Mutating an antibody Fv against a bacterial DUF2493 domain-containing protein

The target is a bacterial DUF2493 domain-containing protein.

Target sequence: MPARVIVAGSRSFNDGAHLAWSLDRLLARLDQETIILSGGARGADTLGERYAVDRGLSLMREPADWDRYGRAAGMIRNQHMSFLASHLVAFWDGTSPGTRAMIEIARNDRLQVRVVPT

Starting heavy and light chains, each numbered sequentially: VH: EVQLVESGPALVKPTQTLTLTCSFSGFPSHTGIRMRSWIRQPPGKALEWLALIDAGIGKQYITYSSSLKTRLTISKDTSKSQVVLTMTNMDPVDTATYYCARGVLIVSDGTAFNALWGRGTLVTVSS VL: QPVLTQPPSASGTPGQRVTISCSGSSSYIGRHSVSWYQQVPGTAPKLLIYGNDFRPSGVPDRFSGSKSATSASLAISGLQSEDEADYYCAAADESNPNTQVFGGGTKLTVL

Folding the sequences together gives this model.
Amino acid sequence: MPARVIVAGSRSFNDGAHLAWSLDRLLARLDQETIILSGGARGADTLGERYAVDRGLSLMREPADWDRYGRAAGMIRNQHMSFLASHLVAFWDGTSPGTRAMIEIARNDRLQVRVVPT
Amino acid sequence: EVQLVESGPALVKPTQTLTLTCSFSGFPSHTGIRMRSWIRQPPGKALEWLALIDAGIGKQYITYSSSLKTRLTISKDTSKSQVVLTMTNMDPVDTATYYCARGVLIVSDGTAFNALWGRGTLVTVSS
Amino acid sequence: QPVLTQPPSASGTPGQRVTISCSGSSSYIGRHSVSWYQQVPGTAPKLLIYGNDFRPSGVPDRFSGSKSATSASLAISGLQSEDEADYYCAAADESNPNTQVFGGGTKLTVL
């Protein structure tokens, strides 16, 4: 079974080299085919997609449906990604509340979680 | 460094079979041989997709251009990090630059795109 | 077979914004992801846009993509002389999503 890995973090995260270095190391340890899950947001989500494209990994894109769910769309999308996934790699500064919420959802769903300090 | 390099004959006579090899290196160990496409471009003309192989760990999927599928065979050799395209019964209209590309699959909508392209190899079909 | 239609040529002057369209059968474009490729003469194609509007690493943000129900568009803002190239859209064949169909290409001239 392929590993399904959420890459998440703040919308302001812009260090693509740091993300790529971290993911290369973390994903190599899985010894599995990997699918990257992206919520489609700016920042870490976008950099995670670029990483997948650069490395030839399959993508699963789960954008929030703001038109249908309004303010709840981001949370609903994150819950759905957590349901589909096996792992979370979060690039987190320790303060972003959206990233904290994603980490909490993933831990509640028993995903394997790695937090990369930024 | 990730690289795709096409190789094969520069000149083929009509009716002969063309064999092209796409060699690739530098892909991360946590991926298998992933999606590879062959695309051709006759001189001065548009790109034409030929074939795709998606060969992750465990499963292989192959698709051909509907108009050319009776002439095409695509296969992989993971031990040599190669994908091979064979095209039978070559004709002067098949003169083109042939490209190998690495694809990425968007699983959520079932579509693919060509993320990395080789430099191409010109194949001329002439008597 | 679905056909992706692009204008055969487009032009602009440095600094301008240029758009290149890609249209197919009526609702087909609206249901499928579109990718865009740049081909500088004498070179291999290069990915510019995937998933309708996403830029891969190394593509400047002056390149953008969009899609409506009936067409897709590539926009180039702040046009530069090195943008002179051929541009191709691509999407899956409606009958088999694991295939690809390319548009006929658009030759962009920078005046």
């Amino acid at each position: 079974m392929p590993a399904r890995v959420i890459v998440a973090g703040s919308r302001s995260f812009n260090d693509g080299a740091h993300l790529a270095w971290s993911l290369d190391r973390l994903l190599a340890r899985l010894d599995q085919e990997t699918i990257i899950l992206s919520g489609g947001a700016r920042g870490a989500d976008t950099l995670g997609e670029r990483y997948a494209v650069d490395r030839g990994l399959s993508l699963m894109r789960e954008p929030a449906d703001w038109d249908r769910y309004g303010r709840a769309a981001g949370m609903i999308r994150n819950q759905h990604m957590s349901f589909l996934a096996s792992h979370l790699v979060a690039f987190w500064d320790g303060t972003s509340p959206g990233t904290r919420a994603m980490i909490e959802i993933a831990r509640n769903d028993r995903l394997q979680v790695r937090v990369v300090p930024t | 460094e990730v690289q795709l390099v096409e190789s094969g004959p520069a000149l083929v006579k009509p009716t002969q079979t063309l064999t092209l090899t796409c060699s690739f290196s530098g892909f991360p160990s946590h991926t298998g041989i992933r999606m590879r496409s062959w695309i051709r471009q006759p001189p001065g003309k548009a790109l034409e997709w030929l074939a795709l192989i998606d060969a992750g760990i465990g499963k292989q999927y192959i698709t051909y251009s509907s108009s050319l599928k009776t002439r095409l065979t695509i296969s992989k050799d993971t031990s040599k990090s190669q994908v091979v395209l064979t095209m039978t019964n070559m004709d002067p209209v098949d003169t083109a630059t042939y490209y190998c590309a690495r694809g990425v699959l968007i699983v959520s909508d079932g579509t693919a795109f060509n993320a990395l392209w080789g430099r191409g190899t010109l194949v001329t079909v002439s008597s | 077979q679905p056909v992706l239609t692009q204008p055969p040529s487009a032009s602009g002057t440095p600094g301008q914004r240029v758009t290149i369209s890609c249209s197919g059968s009526s609702s087909y474009i609206g249901r499928h992801s579109v990718s865009w490729y740049q081909q500088v003469p004498g070179t291999a194609p290069k990915l510019l846009i995937y998933g309708n509007d996403f830029r891969p690493s190394g593509v400047p943000d002056r390149f953008s993509g969009s899609k409506s129900a009936t067409s897709a568009s590539l926009a180039i803002s702040g046009l530069q002389s090195e943008d002179e190239a051929d541009y191709y859209c691509a999407a899956a064949d409606e009958s088999n999503p694991n295939t690809q169909v390319f548009g006929g290409g658009t030759k962009l001239t920078v005046l």

All structures and changes in binding described here are computed, not measured.

Step 1. Heavy L105I + S108A alters CDR-H3, where L105 pairs its backbone with target L59, and S108 rests on target M60 and hydrogen-bonds to the backbone of R61. The predicted outcome is a large loss of affinity. The variant has no reliably modelled pose. Losing the serine hydroxyl or adding a branch beside the backbone may upset pairing with this target strand, but neither mutation is tested alone. Both are dropped.

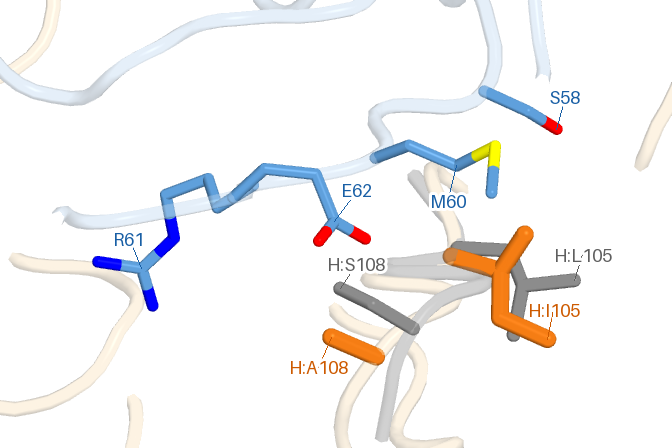
Heavy L105I + S108A near target S58, M60, R61 and E62, with old side chains gray, new ones orange and target residues blue. Dashes in these pictures mark polar contacts in a single prediction; the text follows the consensus of the predictions, so the two can differ.

Step 2. Light A92S changes a CDR-L3 residue that makes no steady target contact. With this mutation, engagement will likely be preserved. Serine also stays clear of the target, so its hydroxyl presumably has nothing to add. Alanine stays.

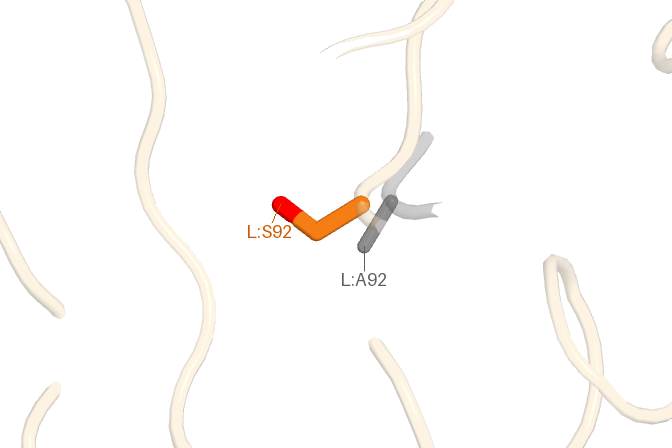
Light A92S, with no target residue near enough to draw.

Step 3. Light F54Q replaces a CDR-L2 ring lying against target E49 and R61. The variant is predicted to be a better binder than the best design so far. Glutamine keeps only the contact with R61. This charged patch may be a poor setting for a bulky aromatic group, so removing the ring could be what helps. The mutation is carried forward.

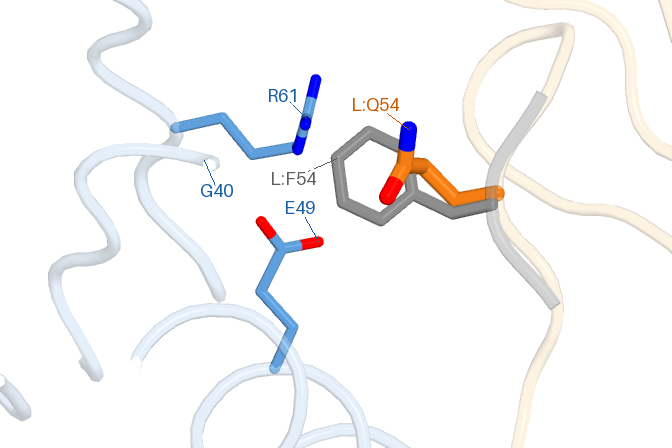
Light F54Q with target G40, E49 and R61.

Step 4. Heavy S29K lengthens a CDR-H1 residue that has no steady partner on the target. Following this mutation, the target is expected to be bound worse than by the best design so far. Lysine forms a salt bridge with target D31, so the contacts do not explain the loss. In this design, serine is retained.

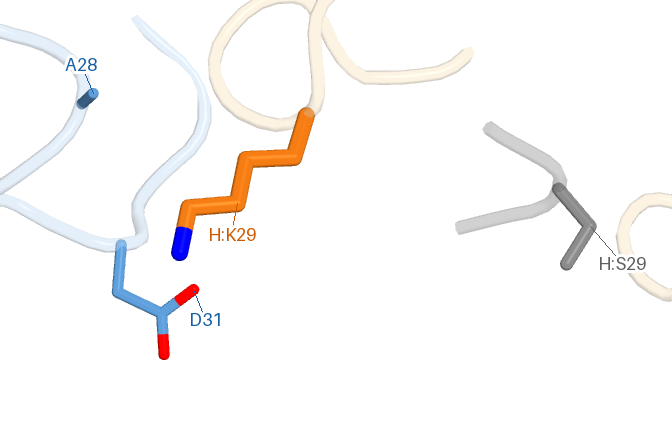
Heavy S29K near target A28 and D31, with the old binder laid onto the new pose.

Step 5. Heavy P28F + I33Y changes CDR-H1 positions that, in the current design, make no steady target contact. The prediction is a gain of affinity. Heavy F28 settles against L27 and A28 on a target helix, while heavy Y33 finds no steady partner. Heavy H30 gains contacts with target D31 and Q32, and heavy I57 leaves target P2. Covering the nonpolar helix surface is a plausible benefit, although the mutations cannot be credited separately. Both are kept.

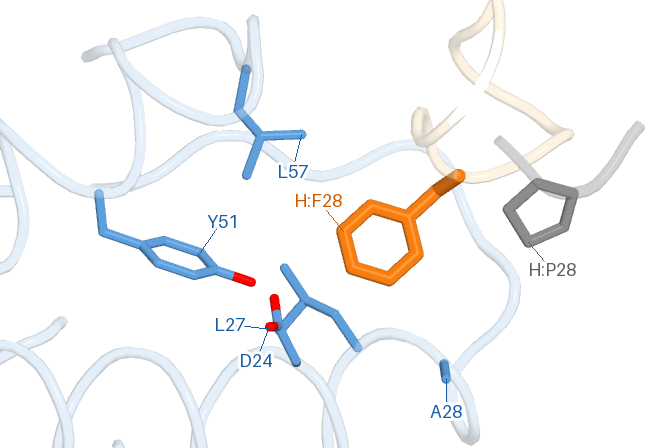
Heavy P28F near target D24, L27, A28, Y51 and L57, with the old binder laid onto the new pose.

Step 6. In heavy I57D + light Q54M, the CDR-H2 isoleucine being replaced touches target E33 and hydrogen-bonds to it through its backbone, while the glutamine touches target R61. If the binder takes on both, its engagement will likely be unchanged. Aspartate loses the packing but keeps the backbone bond, which needs no particular side chain. Methionine still meets R61, and heavy I106 gains contact with target L59 and R61. Neither mutation is adopted.

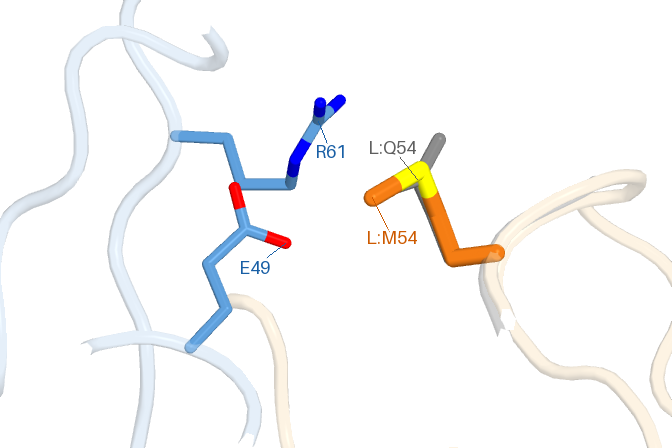
Light Q54M with target E49 and R61.

Step 7. Heavy R34S replaces the CDR-H1 arginine that forms a salt bridge with target E33. This variant is predicted to bind far worse than the best design so far. Serine scarcely reaches E33, and the surrounding contacts shift, with heavy F28 leaving target A28 and heavy H30 leaving target Q32. The acidic side chain probably needs a long, positively charged partner. Arginine stays.

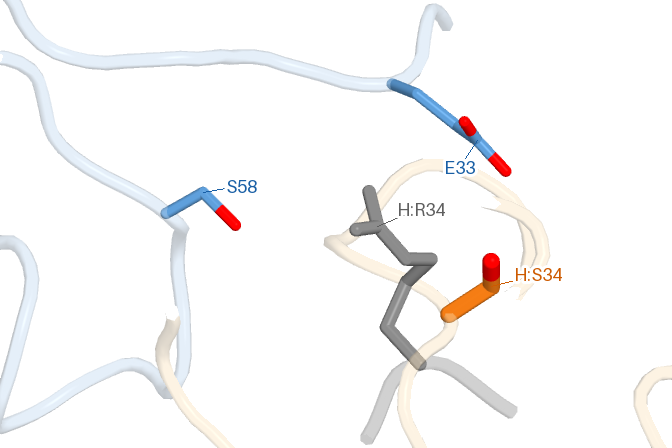
Heavy R34S with target E33 and S58.

Step 8. Heavy R102T + I106E alters CDR-H3, where R102 lies against target G56 and hydrogen-bonds to its backbone, and I106 only grazes target L59. After these mutations, the target is expected to be bound far worse. No dependable pose emerges. Shortening the arginine or placing an acid beside the strand-pairing residues could be responsible, but the effects cannot be separated. The pair is discarded.

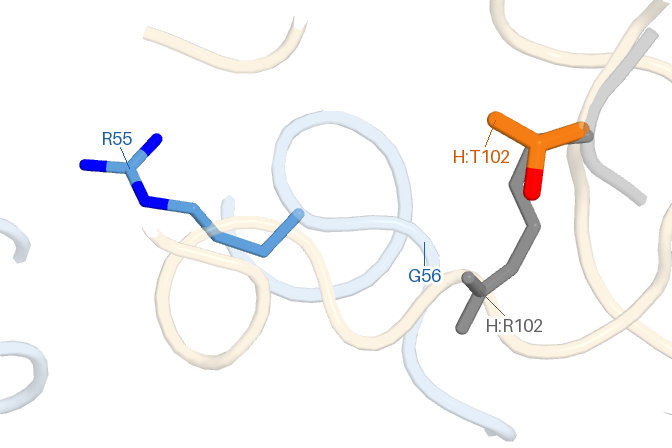
Heavy R102T near target R55 and G56, with the variant laid onto the earlier design's pose.

Step 9. Light Q54M now comes alone, replacing the glutamine that touches target R61. The predicted outcome is essentially no change in affinity. Methionine keeps that contact, and heavy F28 additionally reaches target D24. The glutamine amide thus appears dispensable, though with nothing gained it stays.

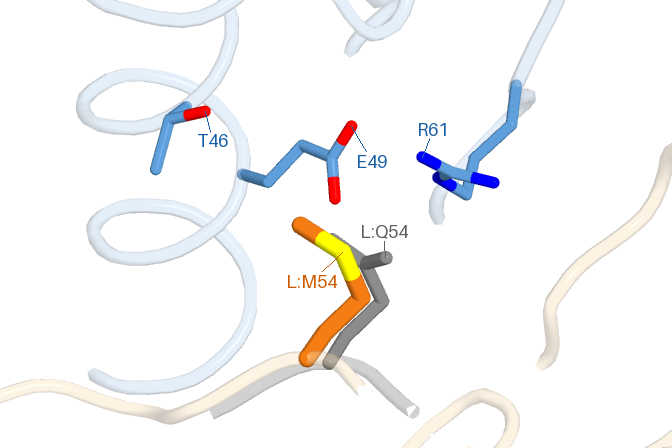
Light Q54M with target T46, E49 and R61.

Step 10. Heavy F28L exchanges the ring on target L27 and A28 for an aliphatic side chain. Engagement will likely be preserved. Leucine contacts target L27 and L57, while heavy H30 loses its hydrogen bond to target Q32 and its contact with E33. The patch seems to accept a sizeable hydrophobic group, aromatic or not. Phenylalanine is retained.

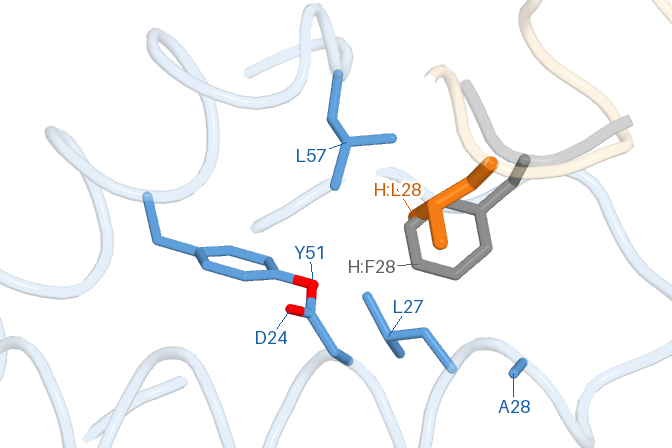
Heavy F28L with target D24, L27, A28, Y51 and L57.

Step 11. Heavy S29A removes the hydroxyl from a serine that now brushes target D31. The variant is modelled as a worse binder than the best design so far. Alanine has no steady contact, and although heavy F27 reaches target A28, heavy H30 loses its hold on target Q32 and E33. A polar residue may help seat CDR-H1 beside this acidic loop. Alanine is rejected.

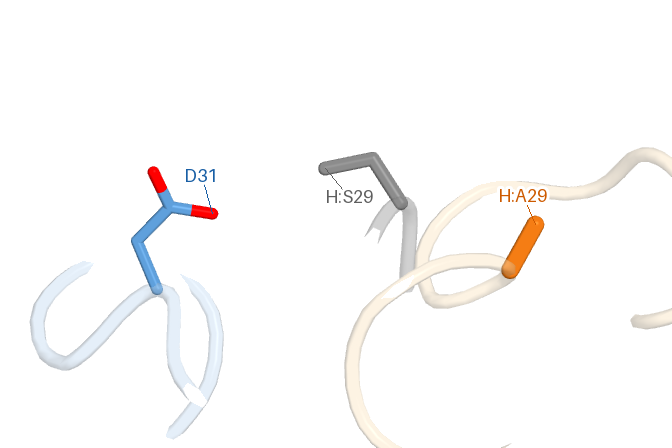
Heavy S29A with target D31.

Step 12. Light Q54P puts proline in place of the glutamine resting on target R61. Following this mutation, the target is expected to be bound about as well as before. Proline makes only marginal contact with target E49 and R61, while heavy I106 picks up R61. Similar predictions for glutamine, methionine and proline suggest that the earlier gain comes from removing phenylalanine. Glutamine stays.

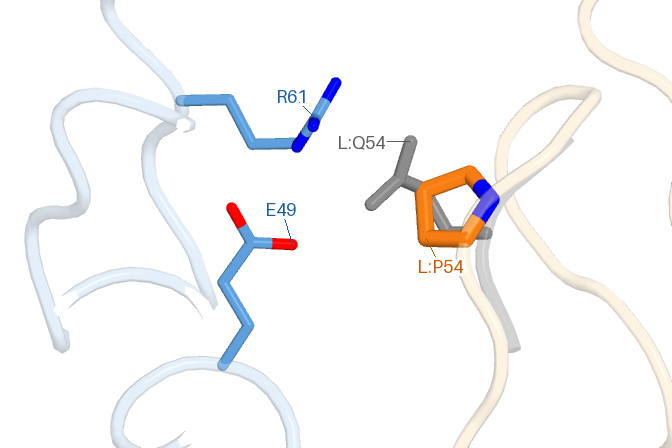
Light Q54P with target E49 and R61.

Step 13. Heavy R102N shortens and neutralizes the residue that packs against and hydrogen-bonds to target G56. The computed outcome is a large loss of affinity. Asparagine keeps the hydrogen bond but not the packing, and in CDR-H1, F28 loses target A28 and H30 its bond to target Q32. The bond to G56 is apparently not enough, and the contacts only partly explain so large a drop. Arginine is kept.

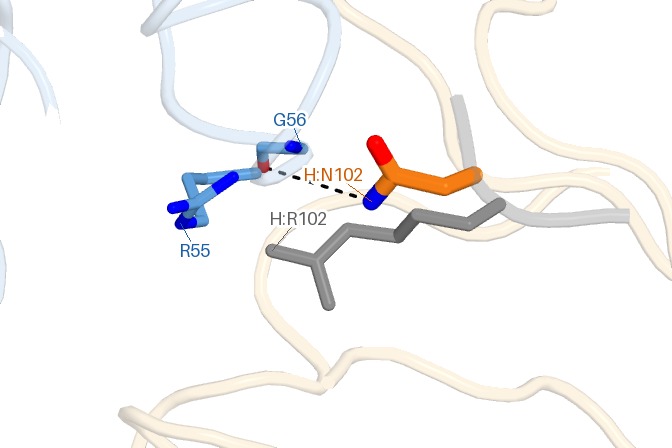
Heavy R102N with target R55 and G56.

Step 14. Heavy R34K + R102P replaces both the arginine paired with target E33 and the one on target G56. If the binder takes on this pair, its engagement will likely be maintained. Lysine preserves the salt bridge, consistent with a need for positive charge. Proline makes no steady contact, while heavy Y33 gains a hydrogen bond to the backbone of target D54. Contact with G56 is therefore not indispensable in this combination, perhaps because the loops resettle. Neither mutation is carried forward.

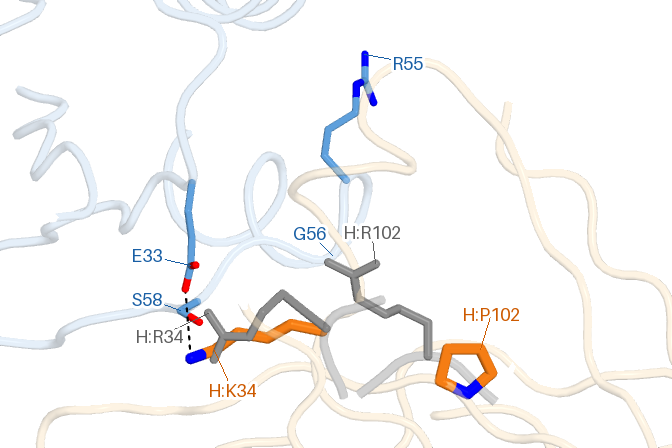
Heavy R34K + R102P with target E33, R55, G56 and S58.

Step 15. Heavy V107L enlarges a CDR-H3 residue that pairs its backbone with target L59 and touches M60. The variant is predicted to bind worse than the best design so far. Leucine keeps both interactions and also reaches target I35 and S58, while heavy H30 loses its bond to target Q32. More contact need not mean a better fit: valine, which favors strand geometry, may suit this position better. It stays.

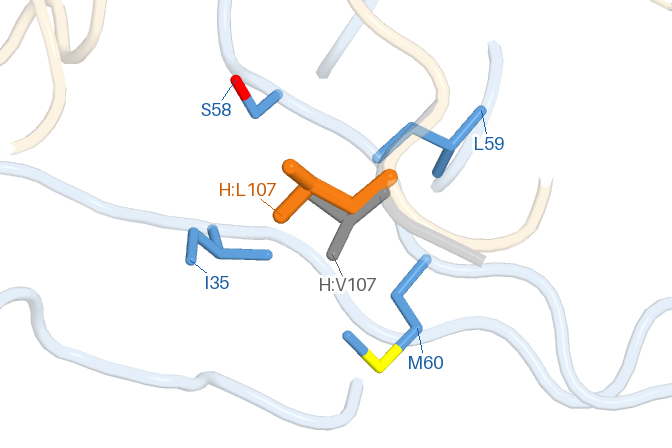
Heavy V107L with target I35, S58, L59 and M60.

Step 16. Heavy S29K returns, now in a design carrying heavy F28 and Y33, where the serine lightly touches target D31. Following this mutation, the target is expected to be bound better than by the best design so far. Lysine again forms a salt bridge with D31. Heavy F28 extends to target R55 and L57, and heavy H30 moves its hydrogen bond from the backbone of target Q32 to that of D31. Since the same bridge accompanies a loss in step 4, its value probably depends on the remodelled CDR-H1 around it. The mutation is kept.

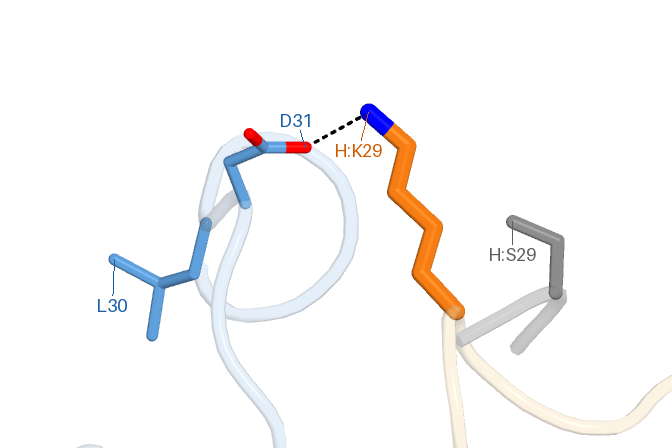
Heavy S29K with target L30 and D31.

Step 17. Heavy R34S + light Y28N replaces the arginine bridging to target E33 and a CDR-L1 tyrosine with no steady target contact. The predicted outcome is a large loss of affinity. Serine hydrogen-bonds to E33, and heavy R102 forms a salt bridge with it, but light R55 loses its backbone bond to target R50. Light N28 remains out of contact. Given step 7, the missing charge at heavy 34 is the likely cause, and the substitute bonds seem not to make up for it. Both mutations are dropped.

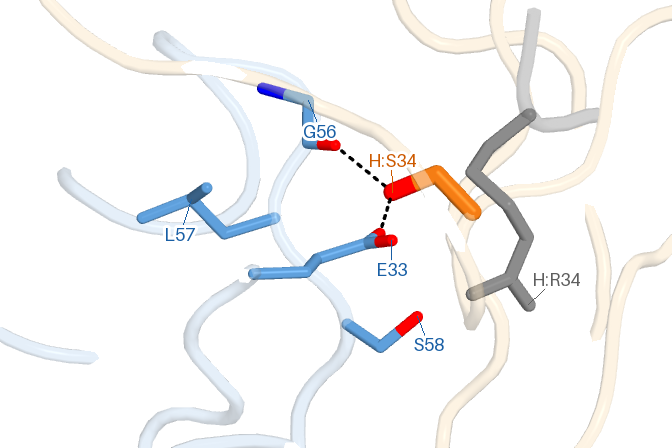
Heavy R34S with target E33, G56, L57 and S58.

The best design overall comes from step 16 and carries heavy P28F + S29K + I33Y with light F54Q. It is predicted to bind far better than the starting design, with a confidently modelled interface.

Final sequences: VH: EVQLVESGPALVKPTQTLTLTCSFSGFFKHTGYRMRSWIRQPPGKALEWLALIDAGIGKQYITYSSSLKTRLTISKDTSKSQVVLTMTNMDPVDTATYYCARGVLIVSDGTAFNALWGRGTLVTVSS VL: QPVLTQPPSASGTPGQRVTISCSGSSSYIGRHSVSWYQQVPGTAPKLLIYGNDQRPSGVPDRFSGSKSATSASLAISGLQSEDEADYYCAAADESNPNTQVFGGGTKLTVL

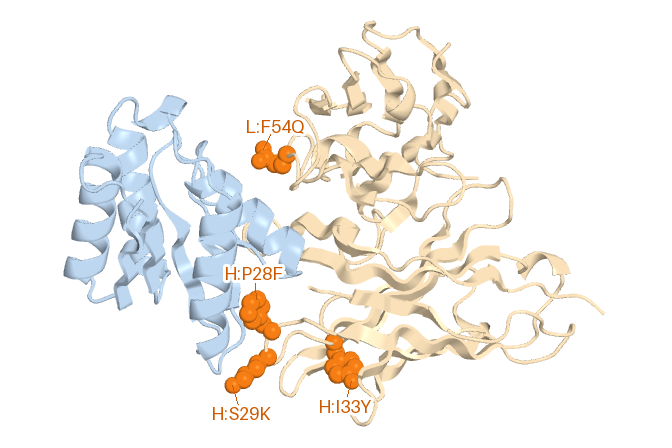
The final complex, with the target pale blue, the binder pale orange and side chains that differ from the start as orange spheres.

For this target, the predictions favor a CDR-H1 that combines hydrophobic packing with positive charge. Heavy 28 suits phenylalanine or leucine against the patch around target L27 and L57. Heavy 34 needs a long basic side chain for target E33, either arginine or, as tested alongside heavy R102P, lysine. Lysine at heavy 29 pairs with target D31, but is favored only with heavy F28 and Y33 present.

In CDR-H3, the predictions favor keeping heavy L105, V107 and S108 along the target strand from L59 to R61, and heavy R102 at target G56. Light Y50 and S57, which go untested, supply hydrogen bonds to target E49 and D54, while light 54 accepts glutamine, methionine or proline. The choices to avoid are serine at heavy 34, alanine at heavy 29, asparagine at heavy 102, leucine at heavy 107, phenylalanine at light 54, and the heavy pairs L105I + S108A and R102T + I106E.